Biochemist: The target is a bacterial glyoxalase.

Target sequence: MLVTDRILRLYTDKEKFDSTIAFYEIIQGTACEMRFDIAERDIKGAKIGGVIILSGDKEALDPVREIEAIFYVDSLDEFEPWLKENGAEIVHGPHSNAFGKNMMVRNPDGLMVEYFEAKTDN

Starting nanobody, numbered sequentially: ELQLVESGGGLVQAGGSLTVSCAASGFTVSENDMGWSRQAPGKERELVAYISPDGSTKYEDTVKGRFTISRDNAKNTLYLQMNSLKPEDTAMYYCARGFKILHEPYYWGQGTQVTVSG

Predicted structure:
Amino acid sequence: MLVTDRILRLYTDKEKFDSTIAFYEIIQGTACEMRFDIAERDIKGAKIGGVIILSGDKEALDPVREIEAIFYVDSLDEFEPWLKENGAEIVHGPHSNAFGKNMMVRNPDGLMVEYFEAKTDN
Amino acid sequence: ELQLVESGGGLVQAGGSLTVSCAASGFTVSENDMGWSRQAPGKERELVAYISPDGSTKYEDTVKGRFTISRDNAKNTLYLQMNSLKPEDTAMYYCARGFKILHEPYYWGQGTQVTVSG
């Protein structure tokens, strides 16, 4: 069982999108890697180091804002039984798709985490 | 206005072939991760194929070797060529725009029905 990366997932109002990006660029000492637009949901996003920011109004963000962190893992199949036995709640999944496998977990302290195993398609 | 319009579905016999199409407007297909999802009755939707802006492709294991995703950048259109079709491929097929960073396909449109008999 190995967590290979940890990403915070943060949410902000539309008007704060650019200033929030700038804040996380400065405090992490790294430039924004990517900006993207989920126009069909009226959400804008950015990745800055260990942070993903999603920006939109309340109605756009409410369906997605429960996730607070993403833990990249080596093997979801090993994490699932251990998490269940150690006080975590599997809220949704596991599910597989072309990107990999994920499950949404409430950790024992209440942190909402997507546990994600990337697909190695070869 | 962003639109994805699927077409080309139909009834086909097992072992047959079919191509479904997705005409996109309001964004550029070649600049986005694009894919095809399907949903059979009583099942969850699953992303079965996708293509990255750089042209790399990935497939769900049960369709690998039988399905081919492609695009025509001049027509802003995504395709799924389905060969060696099986009854379990019967589903509504949806064009999707994907966001790898969020591990989610995002899609809209009515879908196009593919029914494999026999």

Structural biologist: The structures and outcomes we discuss are a model's predictions, plausible but untested by experiment.

Biochemist: What does the first trial, K100→I in the binder's CDR3, do?

Structural biologist: Predicted affinity falls. The lysine lies against target F99, and with isoleucine the binder has no reliable placement. A long, flexible chain may suit that ring better than a branched one.

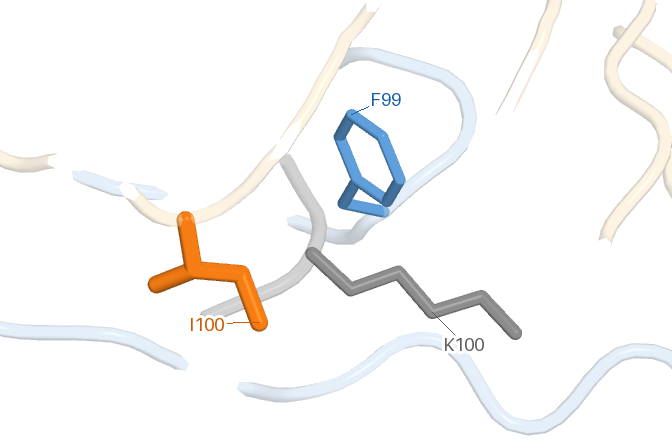
K100→I beside target F99, with the old side chain gray, the new one orange and target residues blue. These views use one predicted model apiece and draw its polar contacts as dashes; the text follows the consensus of the predictions, so the two can differ.

Biochemist: And Y50→W + Y59→L in CDR2, with F99→N in CDR3?

Structural biologist: The modelled interface deteriorates. Originally, binder Y50 meets target F99, binder Y59 grazes target K119, and the binder's own F99 covers target F36, D37 and I38. The variant's position is uncertain, and no single mutation can be blamed.

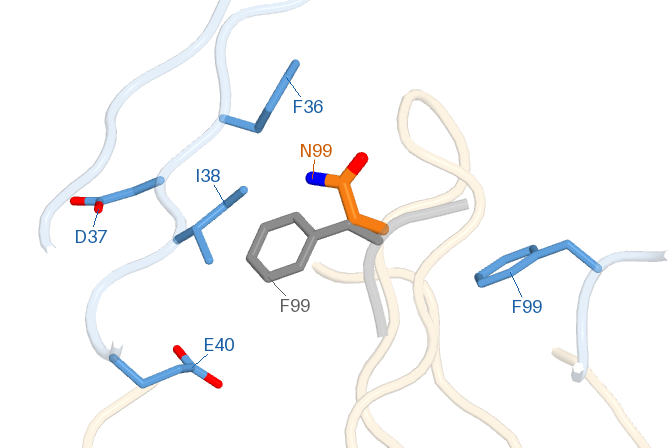
Binder F99→N near target F36, D37 and I38.

Biochemist: How about Y106→N in CDR3?

Structural biologist: It is predicted to be damaging. The tyrosine rests on target I38 and R41. Asparagine probably lacks the surface to cover them, and no convincing complex emerges.

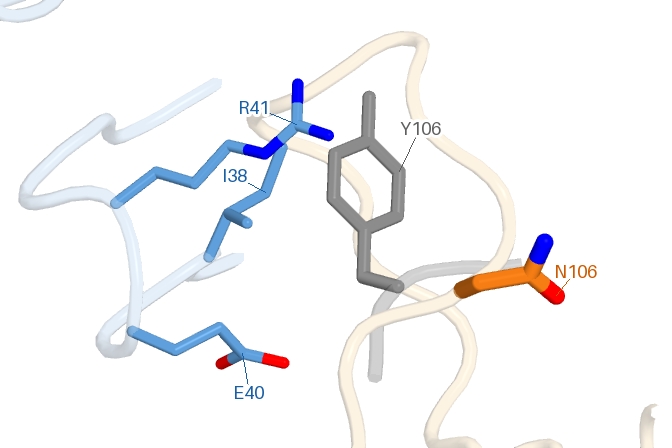
Y106→N near target I38, E40 and R41.

Biochemist: What happens with K58→G in CDR2?

Structural biologist: Predicted affinity rises, so this becomes the template, the design that further mutations build on. Lysine hydrogen-bonds to the backbone of target K119, whereas glycine only brushes target A98. Those contacts don't explain the gain, though glycine may let CDR2 settle more comfortably.

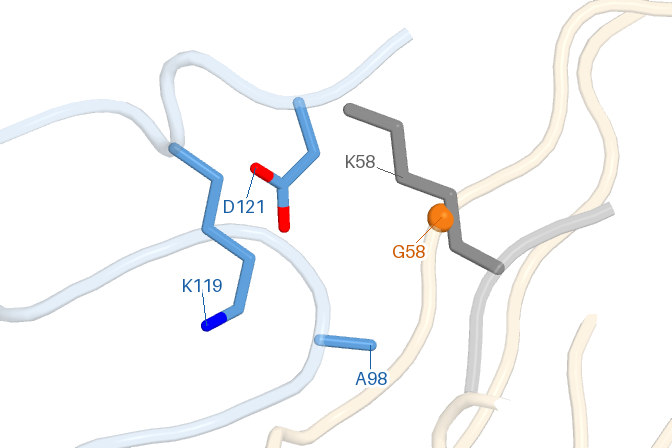
K58→G near target A98, K119 and D121.

Biochemist: And Y50→F + E104→D + Y106→F, spanning CDR2 and CDR3?

Structural biologist: Predicted affinity falls sharply. In the template, Y50 contacts target A98 and F99, E104 skims target F99, and Y106 contacts target I38 and R41. Removing two hydroxyls and shortening an acid looks conservative, yet together they leave no dependable binding mode.

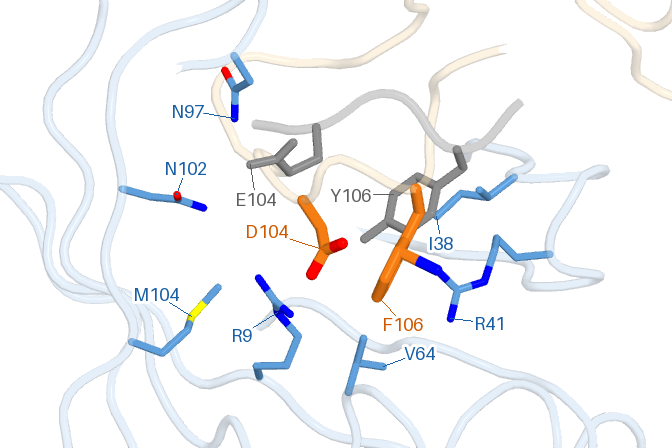
Y106→F + E104→D with target I38, R41 and N97.

Biochemist: What does H103→R do in CDR3?

Structural biologist: The modelled interface deteriorates badly. Histidine hydrogen-bonds to target Y72 and E114 and sits against target F116. Arginine could in principle pair with the glutamate, but the binder finds no clear position, perhaps because this loop cannot accommodate the longer chain.

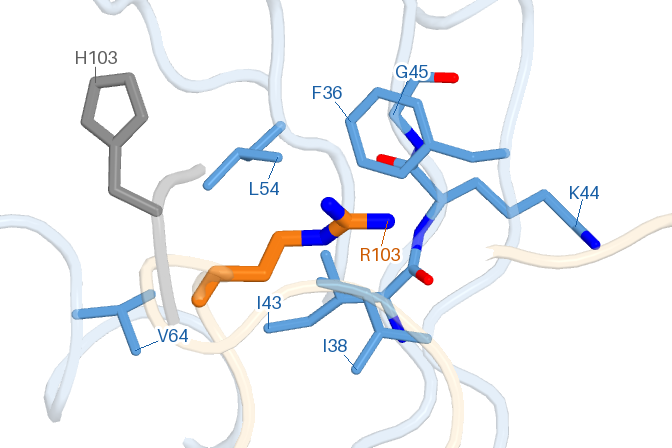
H103→R with target F36, I38 and L54.

Biochemist: How about T57→H + F99→T + H103→Y?

Structural biologist: The set is predicted to be very damaging. T57, in CDR2, hardly reaches target N122, but binder F99 covers target F36 and I38, and binder H103 supplies those hydrogen bonds. The CDR3 mutations seem the likelier cause, though there is no trustworthy complex to inspect.

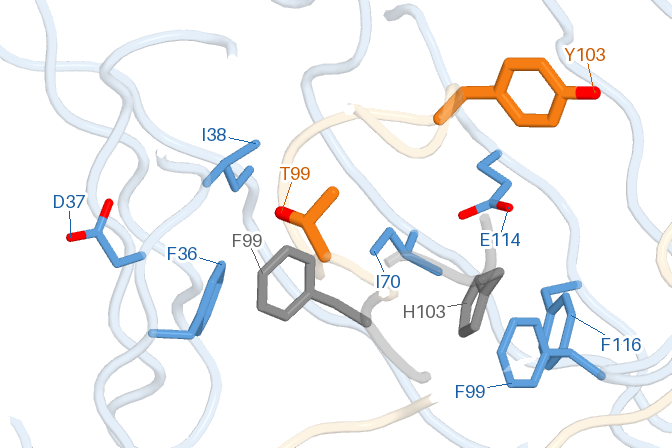
Binder H103→Y + F99→T with target F36, I38, E114 and F116.

Biochemist: And F99→N + I101→V + H103→R, all in CDR3?

Structural biologist: Predicted affinity falls steeply. Binder I101 nestles among target F36, K47 and I52. Trimming it while replacing both nearby rings may remove too much support from this template, and the variant cannot be placed reliably.

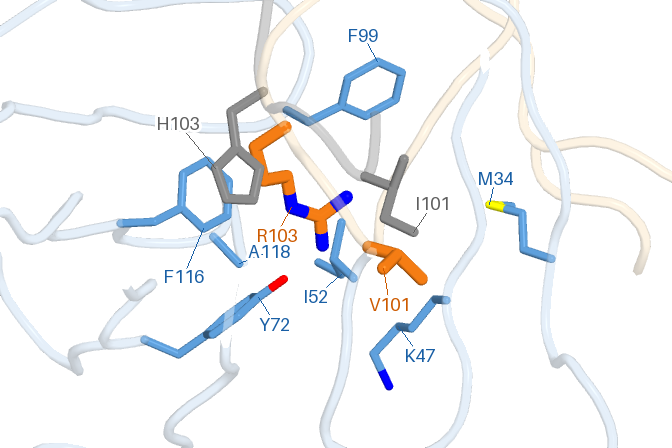
H103→R + I101→V with target K47, I52, Y72 and F116.

Biochemist: What about F99→N + I101→Y + L102→I?

Structural biologist: The modelled interface deteriorates greatly. All three original binder residues touch target F36, so this reshapes a whole hydrophobic cluster. The new contacts are unresolved, though tyrosine might crowd the space isoleucine fills.

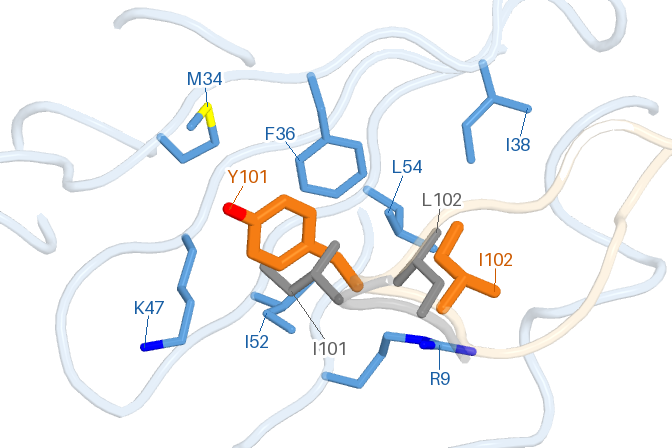
I101→Y + L102→I with target F36, I52 and L54.

Biochemist: How does K100→V + I101→W + H103→A fare?

Structural biologist: Predicted affinity falls a long way. Valine shortens the chain beside target F99, tryptophan adds bulk near target I52, and alanine cannot make histidine's hydrogen bonds. Any of these could explain why no settled complex appears.

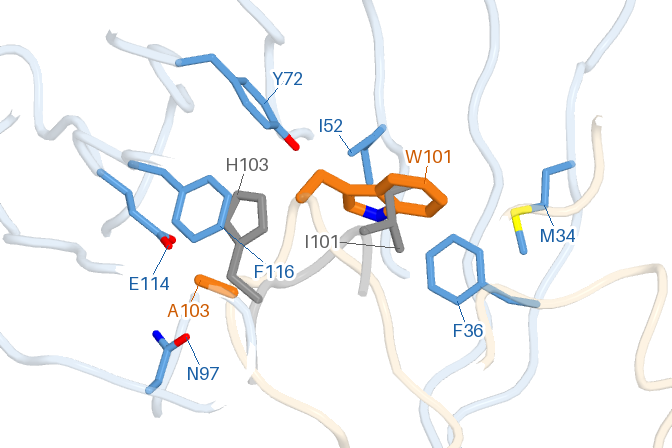
I101→W + H103→A with target F36, I52, Y72 and E114.

Biochemist: And L102→F alone?

Structural biologist: It is predicted to be highly damaging. Leucine leans on target F36, and with phenylalanine the binder's placement becomes doubtful. Both are hydrophobic, so shape probably matters here.

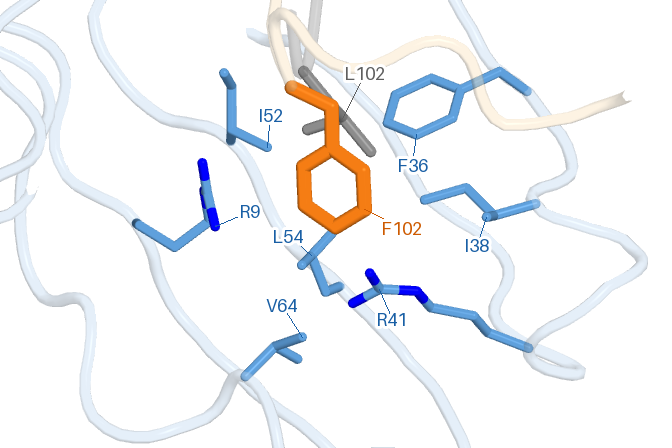
L102→F with target F36, I52 and L54.

Biochemist: What does H103→F do?

Structural biologist: Predicted affinity falls markedly, with no credible bound arrangement. Phenylalanine keeps a ring but cannot hydrogen-bond to target Y72 or E114, suggesting that this site needs a polar partner.

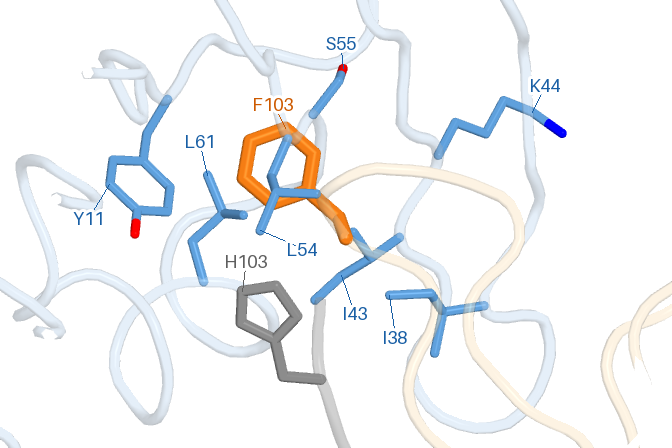
H103→F with target Y11, I38 and L54.

Biochemist: How about G98→V in CDR3?

Structural biologist: The modelled interface improves greatly, making this the template. Glycine has no consistent contact, whereas valine presses against target F99, and binder framework residue L2 now reaches target A39. Besides adding hydrophobic surface, the branched valine may steady the loop by restricting its backbone.

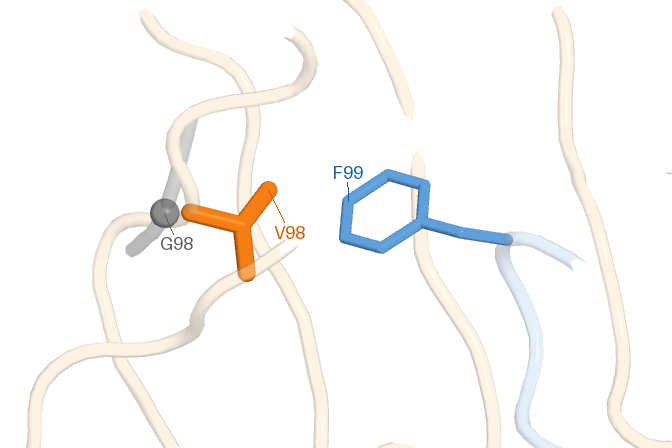
G98→V beside target F99.

Biochemist: What does H103→R do on this template?

Structural biologist: Predicted affinity falls sharply. Arginine forms a salt bridge with target E114, keeps the hydrogen bond to target Y72 and touches target F99 and F116. However, contact with target I70 disappears, binder L2 leaves target A39, and binder R97 and F99 let go of target D37. The loop may have to shift to admit arginine.

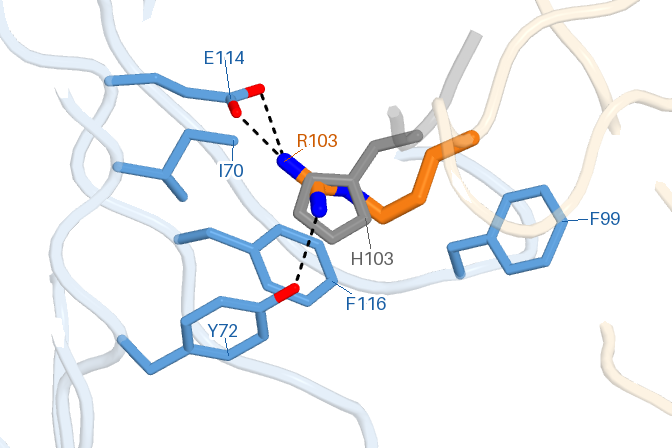
H103→R with target I70, Y72, F99, E114 and F116.

Biochemist: And F99→N + I101→V + H103→R on this template?

Structural biologist: The combination is predicted to be advantageous and becomes the template. Binder N99 still meets target F36 and I38, though not D37, and V101 retains isoleucine's contacts with target M34, F36, K47 and I52. Binder R103 pairs with target E114 and lies against target F99 and F116, without bonding to Y72. Binder E104 gains a salt bridge to target R41, while L2 and R97 lose their links to target A39 and D37.

Since arginine alone is damaging, one or both smaller neighbours may give it room. The same trio fares badly with glycine at binder position 98, so its benefit appears to depend on V98.

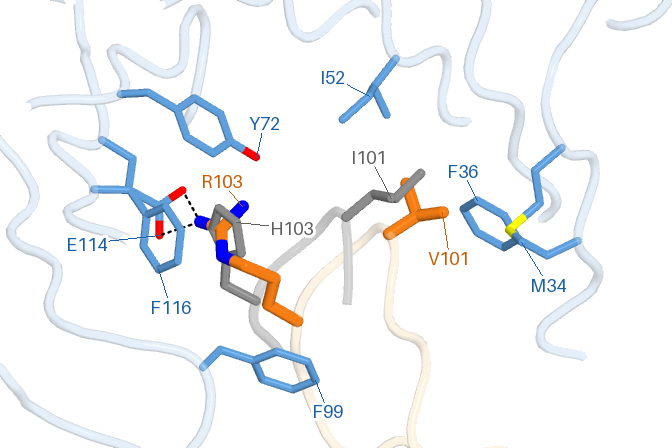
H103→R + I101→V with target M34, F36, E114 and F116.

Biochemist: What happens with N99→M?

Structural biologist: The modelled interface deteriorates. Methionine touches target F36 and I38 just as asparagine does, but binder V101 loses target I52. The longer chain may nudge the loop out of position.

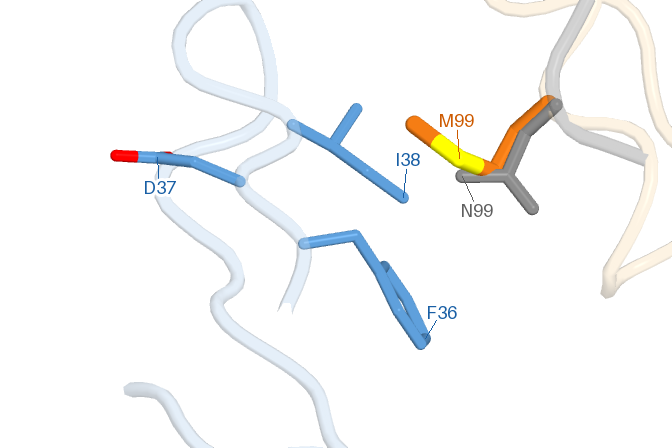
N99→M with target F36, D37 and I38.

Biochemist: How about N99→F + V101→G + R103→P?

Structural biologist: Predicted affinity falls heavily, and the binding geometry is unclear. Glycine removes the side chain from the hydrophobic patch around target I52, proline cannot form the salt bridge to target E114, and phenylalanine restores bulk. This trial cannot separate their effects.

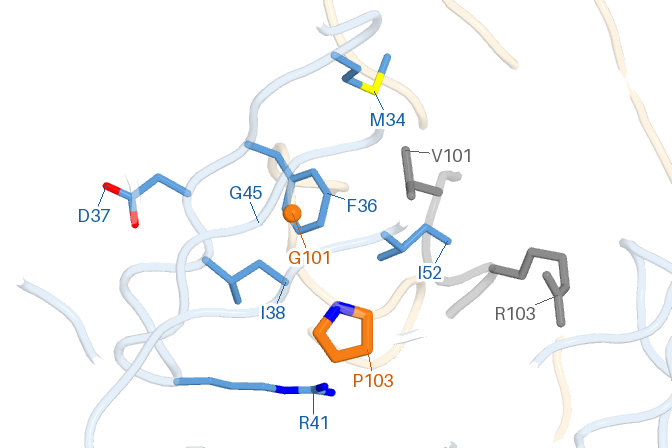
R103→P + V101→G with target M34, F36 and I52.

Biochemist: And V29→I + N99→F + V101→G?

Structural biologist: These are predicted to be severely damaging, leaving no well-defined complex. V29, in CDR1, has no lasting target contact. Losing binder V101's packing or combining phenylalanine with R103 seems a likelier cause, but neither is isolated here.

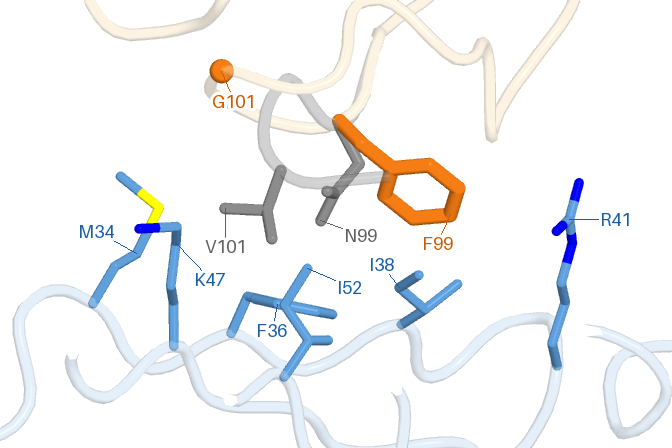
V101→G + N99→F with target M34, F36, I38 and I52.

Biochemist: What does R103→P do alone?

Structural biologist: The modelled interface deteriorates drastically. Proline has neither the charge to pair with target E114 nor arginine's reach toward target F99 and F116. It may also distort the loop, and the binder's position becomes uncertain.

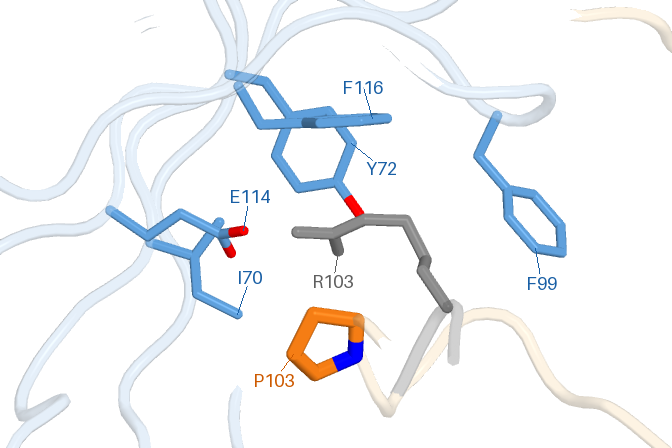
R103→P with target Y72, F99, E114 and F116.

Biochemist: Which design comes out best overall?

Structural biologist: The one carrying K58→G + G98→V + F99→N + I101→V + H103→R. Its predicted affinity is far above the starting design's, and its interface is modelled with confidence.

Final sequence: ELQLVESGGGLVQAGGSLTVSCAASGFTVSENDMGWSRQAPGKERELVAYISPDGSTGYEDTVKGRFTISRDNAKNTLYLQMNSLKPEDTAMYYCARVNKVLREPYYWGQGTQVTVSG

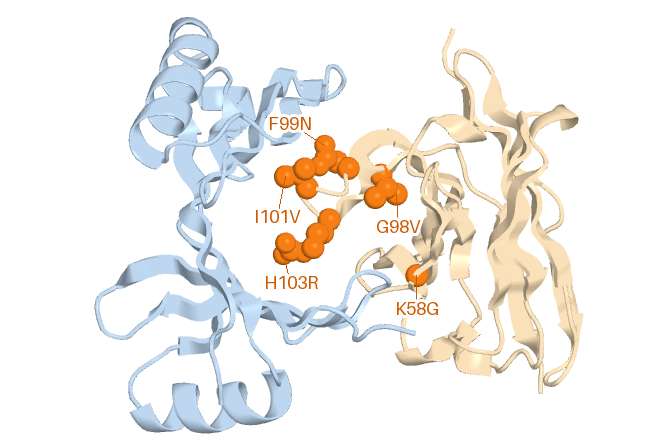
The final complex, with the target pale blue, the binder pale orange and side chains that differ from the start as orange spheres.

Biochemist: So what does this target want from a binder?

Structural biologist: The predictions favor a CDR3 fitted around two target phenylalanines. Target F99 is surrounded by binder V98, K100 and R103, helped by framework L47 and CDR2 Y50, and the compact, hydrophobic V98 gives the clearest single gain. The target F36 patch takes aliphatic V101 and L102 alongside N99, while aromatic Y106 covers target I38 and E40.

Charge pairs complete the interface: binder R103 with target E114, binder E104 with target R41, and binder D61 with target K119. Binder position 103 favors a polar partner for the glutamate, either histidine or, given V98 and the N99 and V101 pair, arginine. At binder position 58, glycine is preferred to lysine.

In the binder, the predictions argue against isoleucine at 100, phenylalanine at 102, phenylalanine or proline at 103, asparagine at 106 and methionine at 99. They also favor judging CDR3 mutations together, because the same set can harm one loop and improve another that differs by a single residue.